Target, a DUF192 domain-containing protein from Rhodospirillales: MLKRIFLGLTLISLISGTSMPPVLAQSSSGVRFERSSLAIQTASKSHKFSIEIASTERQQQHGLMFRRRMAADAGMLFIYPVPQVITMWMKNTYIPLDMLFIGPDGTIVSIVQRAIPGSLETISSTEPAIAVLEVNGGTVSRLKIKRGDRINYPAFQGTR

Starting binder, a 91-residue minibinder: SEEERRLREELKRLGKEIIKLIKEVKKKGLPKLSEEDKKEVKAEMKKAKVLAKLAINGQLKVGNLPDEEFYRATRDQFKRIAAALRKLLKQ

The two are predicted to dock like this:
Amino acid sequence: MLKRIFLGLTLISLISGTSMPPVLAQSSSGVRFERSSLAIQTASKSHKFSIEIASTERQQQHGLMFRRRMAADAGMLFIYPVPQVITMWMKNTYIPLDMLFIGPDGTIVSIVQRAIPGSLETISSTEPAIAVLEVNGGTVSRLKIKRGDRINYPAFQGTR
Amino acid sequence: SEEERRLREELKRLGKEIIKLIKEVKKKGLPKLSEEDKKEVKAEMKKAKVLAKLAINGQLKVGNLPDEEFYRATRDQFKRIAAALRKLLKQ
């Protein structure tokens, strides 16, 4: 009988019908995010994303909580001052996410796919990372993103 | 808080237990598992070891978040990990 360590067991629910754009939702905390862009460089092509930046503790605590949808080419980049093993969870997060853990040179060092909405299970990078890019669940599979691919963004010296 | 401190101490104990159990699983080996299943178990043990080390070193946190709810959830997660490792040792 196959025994899985419970951490690796992912129950994927097919959730459809979260199609309503947010009415200008009242910000529960007033947290605002600076906007920017980055590129994910895979083996075959470069994929541009419109991102929000979470660089303060308050921004990182809030993250993508309460969002009902996110555009296919949008994401949030969590940036930390020093490389560390980063932990995340899906508390109050309504959409499934892929998480890309990024080393100081912009290399993707570990990937979590289809994190479960609302889960309080702790997720971590398996190696020290300087940042996490959160995108819609399924993005990694759709774009064939892999460990070793690069994120081109000024903070990582991948672009000026 | 006092409850947060108590949870952190419990997480340290559970983290040390998880490390010990991982060492025992590696020493015993997984002879009854397919190569695919061995690969998966090794990957899950790697993730568990990372979390356990963070707890032992007092570095377990979520974006500097508080706190009791996170530590409580992680304690429950560690109990499940330890139980799963013990089941592997009994096979």
């Amino acid at each position: 009988m196959l025994k899985r360590i419970f951490l690796g067991l992912t129950l994927i629910s097919l959730i459809s019908g979260t199609s309503m754009p947010p009415v200008l939702a009242q910000s529960s905390s007033g947290v605002r995010f600076e906007r920017s862009s980055l590129a994910i460089q895979t083996a075959s092509k470069s994929h541009k994303f419109s991102i929000e930046i979470a660089s303060t503790e308050r921004q990182q605590q809030h993250g993508l909580m309460f969002r009902r949808r996110m555009a296919a080419d949008a994401g949030m980049l969590f940036i930390y001052p020093v490389p560390q093993v980063i932990t995340m969870w899906m508390k109050n997060t309504y959409i499934p996410l892929d998480m890309l853990f990024i080393g100081p040179d912009g290399t993707i060092v570990s990937i979590v796919q289809r994190a479960i909405p609302g889960s309080l299970e702790t997720i971590s990078s398996t190696e020290p990372a300087i940042a996490v890019l959160e995108v819609n669940g399924g993005t990694v599979s759709r774009l064939k993103i892999k460990r070793g691919d690069r994120i081109n963004y000024p903070a990582f010296q991948g672009t000026r | 808080s006092e409850e947060e401190r108590r949870l952190r101490e419990e997480l340290k104990r559970l983290g040390k237990e998880i490390i010990k159990l991982i060492k025992e699983v590696k020493k015993k080996g997984l002879p009854k598992l397919s190569e695919e299943d061995k690969k998966e178990v090794k990957a899950e043990m790697k993730k568990a070891k990372v979390l356990a080390k963070l707890a032992i070193n007092g570095q377990l946190k979520v974006g500097n978040l508080p706190d009791e709810e996170f530590y409580r959830a992680t304690r429950d997660q560690f109990k499940r990990i330890a139980a799963a490792l013990r089941k592997l040792l009994k096979q």

The site is mostly loops. The binder's second helix rests against target Val85 and Thr122, the following loop meets Thr87, Trp89 and helical Glu57, and the third helix reaches Trp89, Lys91, Glu121 and Thr122. All structures and binding outcomes here are computed, not measured in a lab.

The first step combines V50I, G63K and T74S. Binder Val50 grazes target Thr126 and nearby residues, Gly63 skims Glu57 and Thr87, and Thr74 hydrogen-bonds to Thr122. With these changes, predicted affinity rises, and the variant becomes the parent sequence. Ile50 packs on target Thr126, and Lys63 lies against Gln60, Gln61, Met88 and Trp89. The added contact may outweigh the hydrogen bond lost at Ser74.

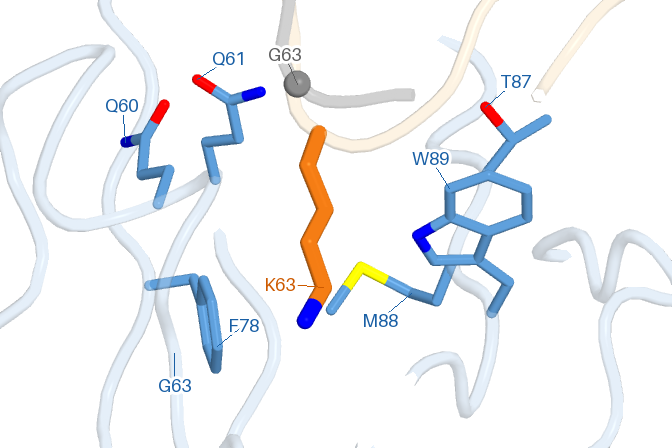
G63K near target Gln61, Met88 and Trp89, with the old side chain gray, the new one orange and target residues blue. In every panel, a dashed line is a polar contact in that particular model; only those that persist from model to model count as bonds in the text.

Next come E69R, S74N and L88F. Binder Glu69 forms a salt bridge with target Lys91, while Ser74 and Leu88 only brush Thr122 and Phe6. The binder ends up with far worse predicted binding and no reliable pose, so the parent stays. Arginine facing lysine plausibly turns attraction into repulsion.

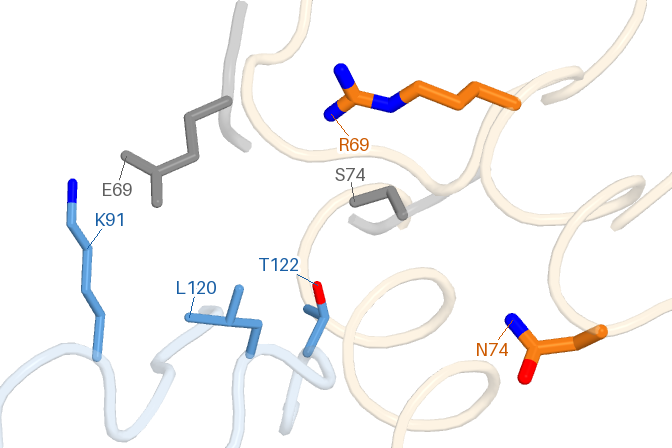
E69R and S74N on the parent's pose, with target Lys91 and Thr122.

M45E, L60P and I81L follow. Binder Met45 has no lasting contact, Leu60 grazes target Thr122, and Ile81 packs on Phe6. Versus the parent sequence, the variant is predicted to bind far worse and is dropped. Its placement is uncertain, though proline may distort the binding loop.

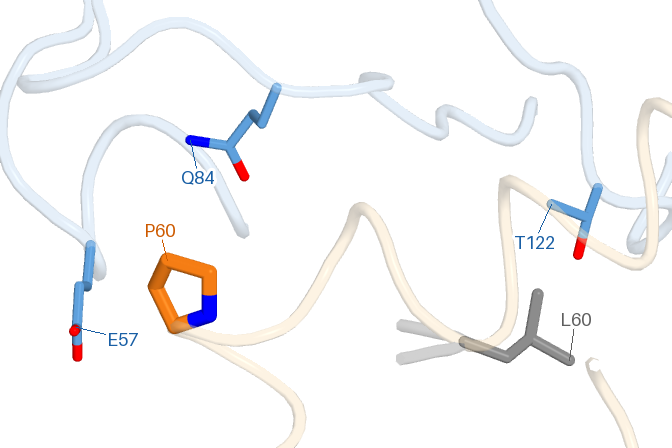
L60P on the parent's pose, with target Glu57 and Thr122.

The next step is L54F, V62K and F70W. Binder Leu54 skims target Val85 and Thr87, while Val62 and Phe70 both lean on Trp89. Scoring suggests much poorer binding, with no dependable pose, and the parent stands. Larger side chains may crowd the surface around target Trp89.

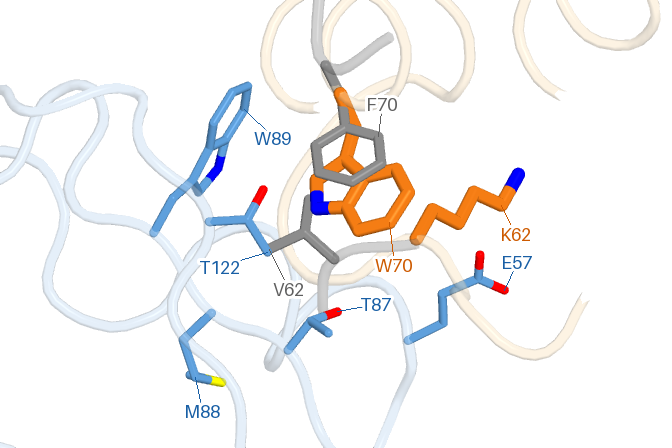
V62K and F70W around target Met88 and Trp89.

Then come N64G, R80K and A84W. Binder Asn64 touches target Glu57 and hydrogen-bonds to Gln60, Arg80 pairs with Glu121, and Ala84 rests on Ile5 and Phe6. Introduced together, they are a large predicted improvement and are carried forward. The pose shifts: Lys80 keeps the salt bridge, Gly64 hardly touches the target, and Trp84 finds no steady partner. These contacts don't explain the gain.

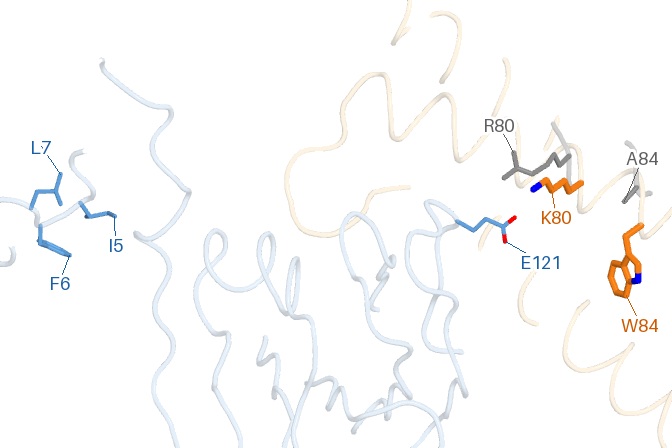
R80K and A84W with target Ile5, Phe6 and Glu121.

L60V and K63R both sit in the binder's loop, where Leu60 brushes target Thr122 and Lys63 packs on Gln61 and Met88. With this pair, predicted affinity falls sharply, so the parent remains. In a shifted pose, Val60 loses touch, while Arg63 hydrogen-bonds to the target's Trp89 backbone and forms a salt bridge with Glu134. Attractive new contacts need not improve the whole interface.

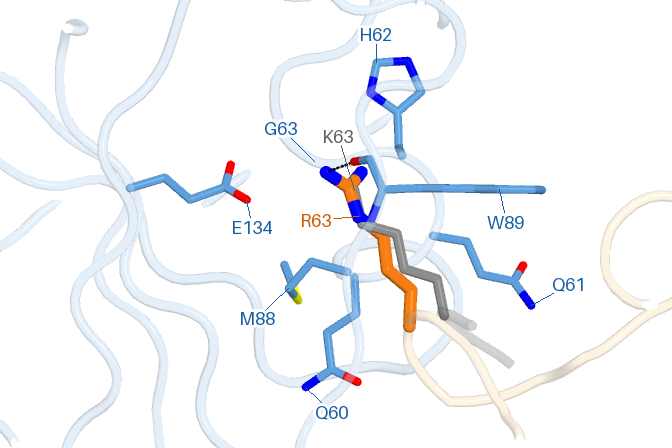
K63R among target Gln61, Trp89 and Glu134.

L51Q, L65E and F70L replace binder residues that rest on target Thr122, graze Glu57 and Gln61, and pack on Trp89, respectively. The binder ends up far weaker in the prediction, with no settled pose, and is set aside. Thinner hydrophobic packing is a possible cause.

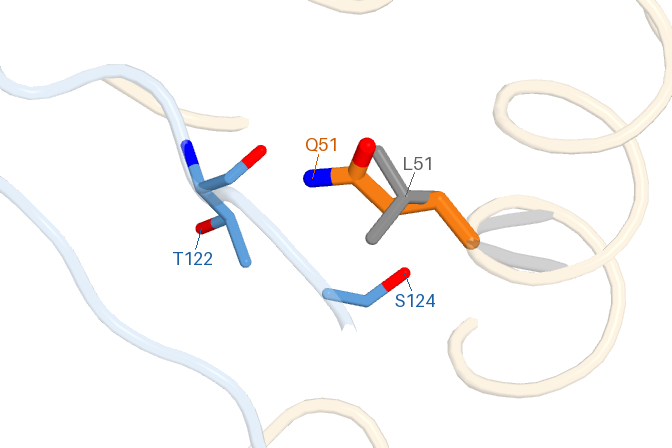
L51Q on the parent's pose, with target Thr122 and Ser124.

Next are K46H, L54I and V62W. Binder Lys46 skims target Thr126, Leu54 skims Val85 and Thr87, and Val62 nestles against Met88 and Trp89. Versus the parent sequence, modelled binding is far worse, and nothing is kept. No trustworthy pose emerges, but tryptophan may be too bulky for valine's spot.

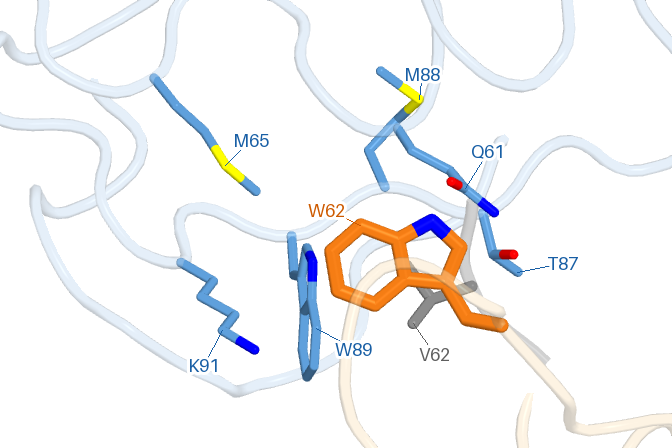
V62W on the parent's pose, with target Met88 and Trp89.

K39A, V62K and K63A alter a binder lysine with no steady contact and the loop pair that covers target Gln61, Met88 and Trp89. Scoring suggests much poorer binding and leaves the pose unresolved, so the parent holds. Lysine may again fit badly at 62, and alanine gives up most of the reach at 63.

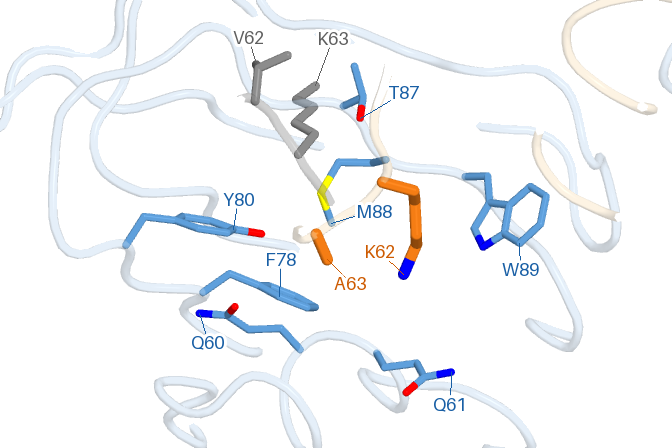
K63A and V62K near target Gln61, Met88 and Trp89.

L54R, L65G and K80E change two lightly touching binder leucines and the lysine paired with target Glu121. They are a major predicted setback and are discarded. There is no clear pose to inspect, but Glu80 would likely repel its former partner.

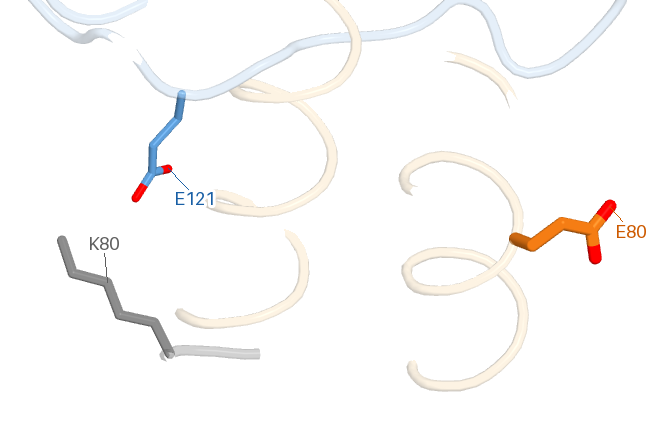
K80E on the parent's pose, with target Glu121.

The following step joins V62M, K63R and E69Y. Binder Val62 and Lys63 share target Met88, while Glu69 pairs with Lys91 and touches Leu120. Predicted affinity drops steeply, no convincing pose appears, and the parent stays. Tyrosine cannot make the salt bridge, and the larger loop residues may add strain.

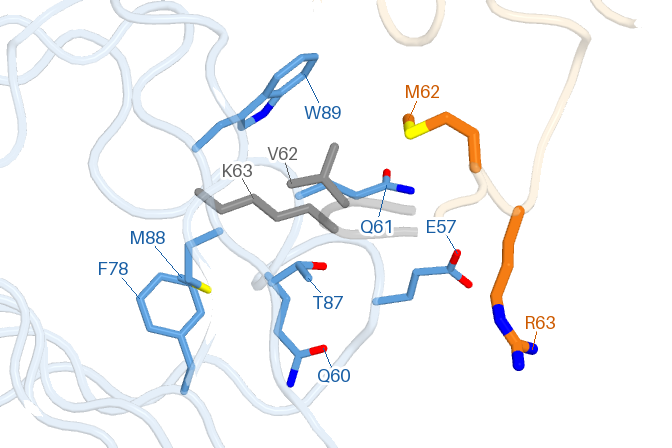
K63R and V62M on the parent's pose, with target Gln61, Met88 and Trp89.

Now come K46R, V62S and L65D. Binder Lys46 brushes target Thr126, Val62 packs on Met88 and Trp89, and Leu65 grazes Glu57 and Gln61. The binder ends up with about the same predicted binding, and the parent is retained. Arg46 hydrogen-bonds to the target's Thr126 backbone. Ser62 still touches Trp89 and hydrogen-bonds to Thr122 and the Met88 backbone. But Asp65 sits near the like-charged Glu57, and binder Gln77 stops packing on Thr122, so gains and losses may cancel.

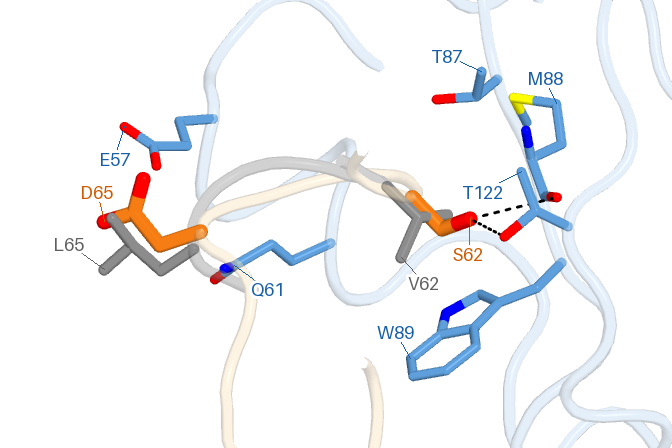
V62S and L65D with target Glu57, Met88, Trp89 and Thr122.

K46P, L60I and V62I revisit binder residues that skim target Thr126, skim Thr122, and pack on Met88 and Trp89. Versus the parent sequence, the variant is expected to bind far worse and is dropped. The pose is indeterminate. Proline may disrupt the second helix, and even isoleucine may be too large at 62.

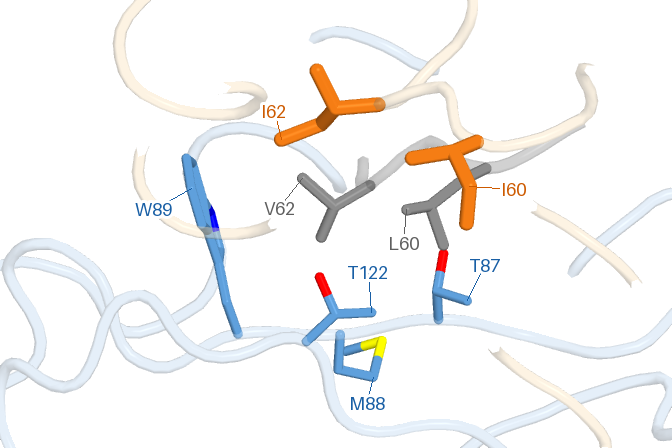
V62I and L60I on the parent's pose, with target Met88, Trp89 and Thr122.

Next are L65I, E69D and A73S. Binder Leu65 grazes target Glu57 and Gln61, Glu69 pairs with Lys91, and both Glu69 and Ala73 touch Leu120. Scoring suggests much poorer binding, so the parent stands. Yet Ile65 packs on target Gln61, Asp69 and binder Asp67 both pair with Lys91, and Ser73 hydrogen-bonds to the Leu120 backbone. The shorter Asp69 no longer packs on Leu120, but the contacts hardly explain so large a loss.

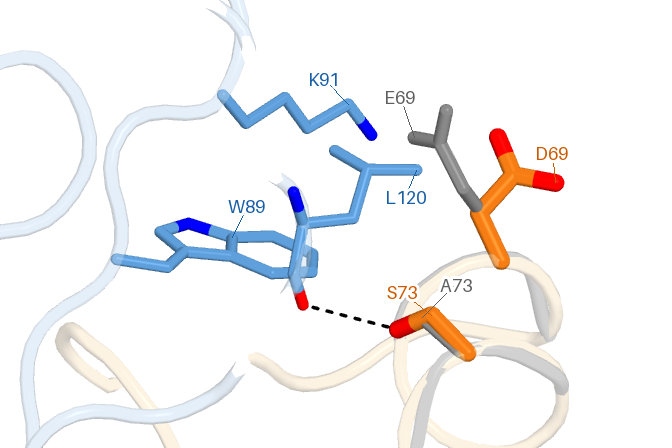
E69D and A73S with target Lys91 and Leu120, the parent overlaid on the variant's pose.

L33I, Q59K and L65S follow. Of the old binder residues, only Leu65 reaches the target, lightly, at Glu57 and Gln61. The set is a predicted improvement and becomes the parent sequence. Ser65 hydrogen-bonds to target Glu57 through both backbone and side chain. Ile33 and Lys59 make no steady contact, so serine is the likeliest contributor, though it is not tested alone.

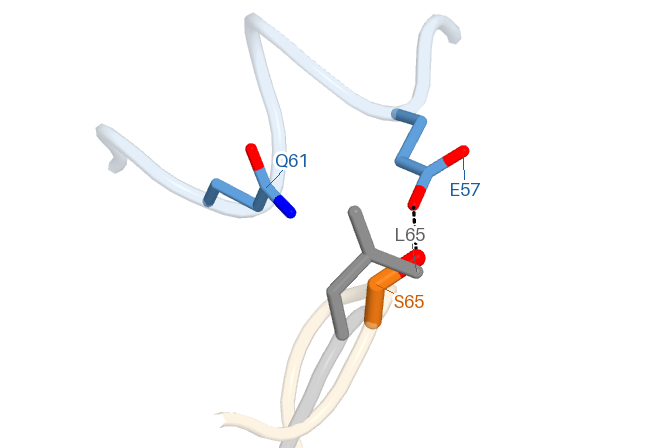
L65S with target Glu57 and Gln61.

D37N and G64S change a binder aspartate with no lasting contact and a glycine that skims target Glu57 and Gln61. With this pair, predicted affinity rises, and both are kept. Ser64 hydrogen-bonds to target Glu57 while Asn37 stays clear, suggesting that a small hydroxyl suits this acidic spot.

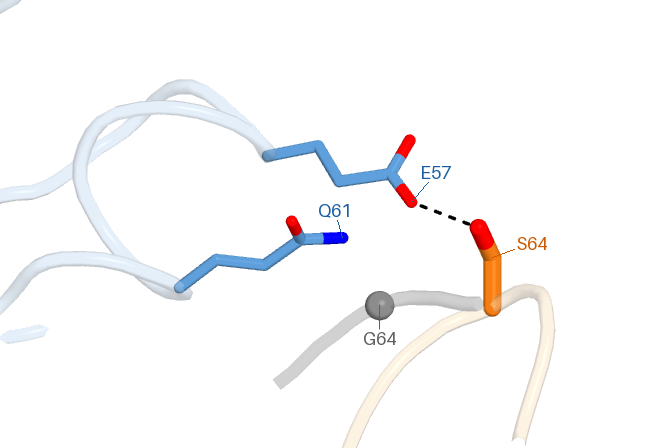
G64S with target Glu57 and Gln61.

That variant is the best overall, with a confidently modelled interface and far better predicted binding than the start: SEEERRLREELKRLGKEIIKLIKEVKKKGLPKISEENKKEVKAEMKKAKILAKLAINGKLKVKSSPDEEFYRASRDQFKKIAAWLRKLLKQ

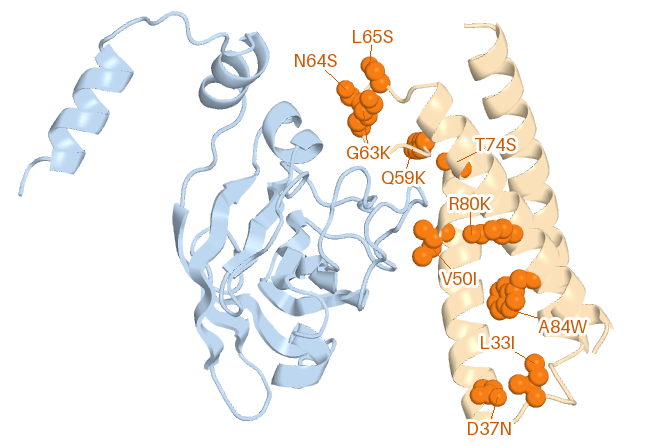
The final complex, with the target pale blue, the binder pale orange and side chains that differ from the start as orange spheres.

So what does this target want? The predictions favor a compact binder loop: Lys61 with its backbone bonded to target Thr87, a small residue at 62 against Met88 and Trp89, lysine at 63 on Gln61, and serines at 64 and 65 near Glu57. Around it, they favor hydrophobic packing, with Ile50 on target Thr126, Leu51 on Thr122, Phe70 on Trp89 and Ala73 on Leu120, while Gln77 bonds to the Thr122 backbone. Complementary charges complete the fit: binder Glu69 with target Lys91, Lys80 with Glu121, and Lys46 with Glu127.

The predictions argue against anything larger than valine at 62, reversed charges at 69 or 80, prolines at 46 or 60, and replacing Leu54, Leu60, Lys63, Glu69 or Phe70. Every step combines changes, so these are patterns across variants and not verdicts on single residues.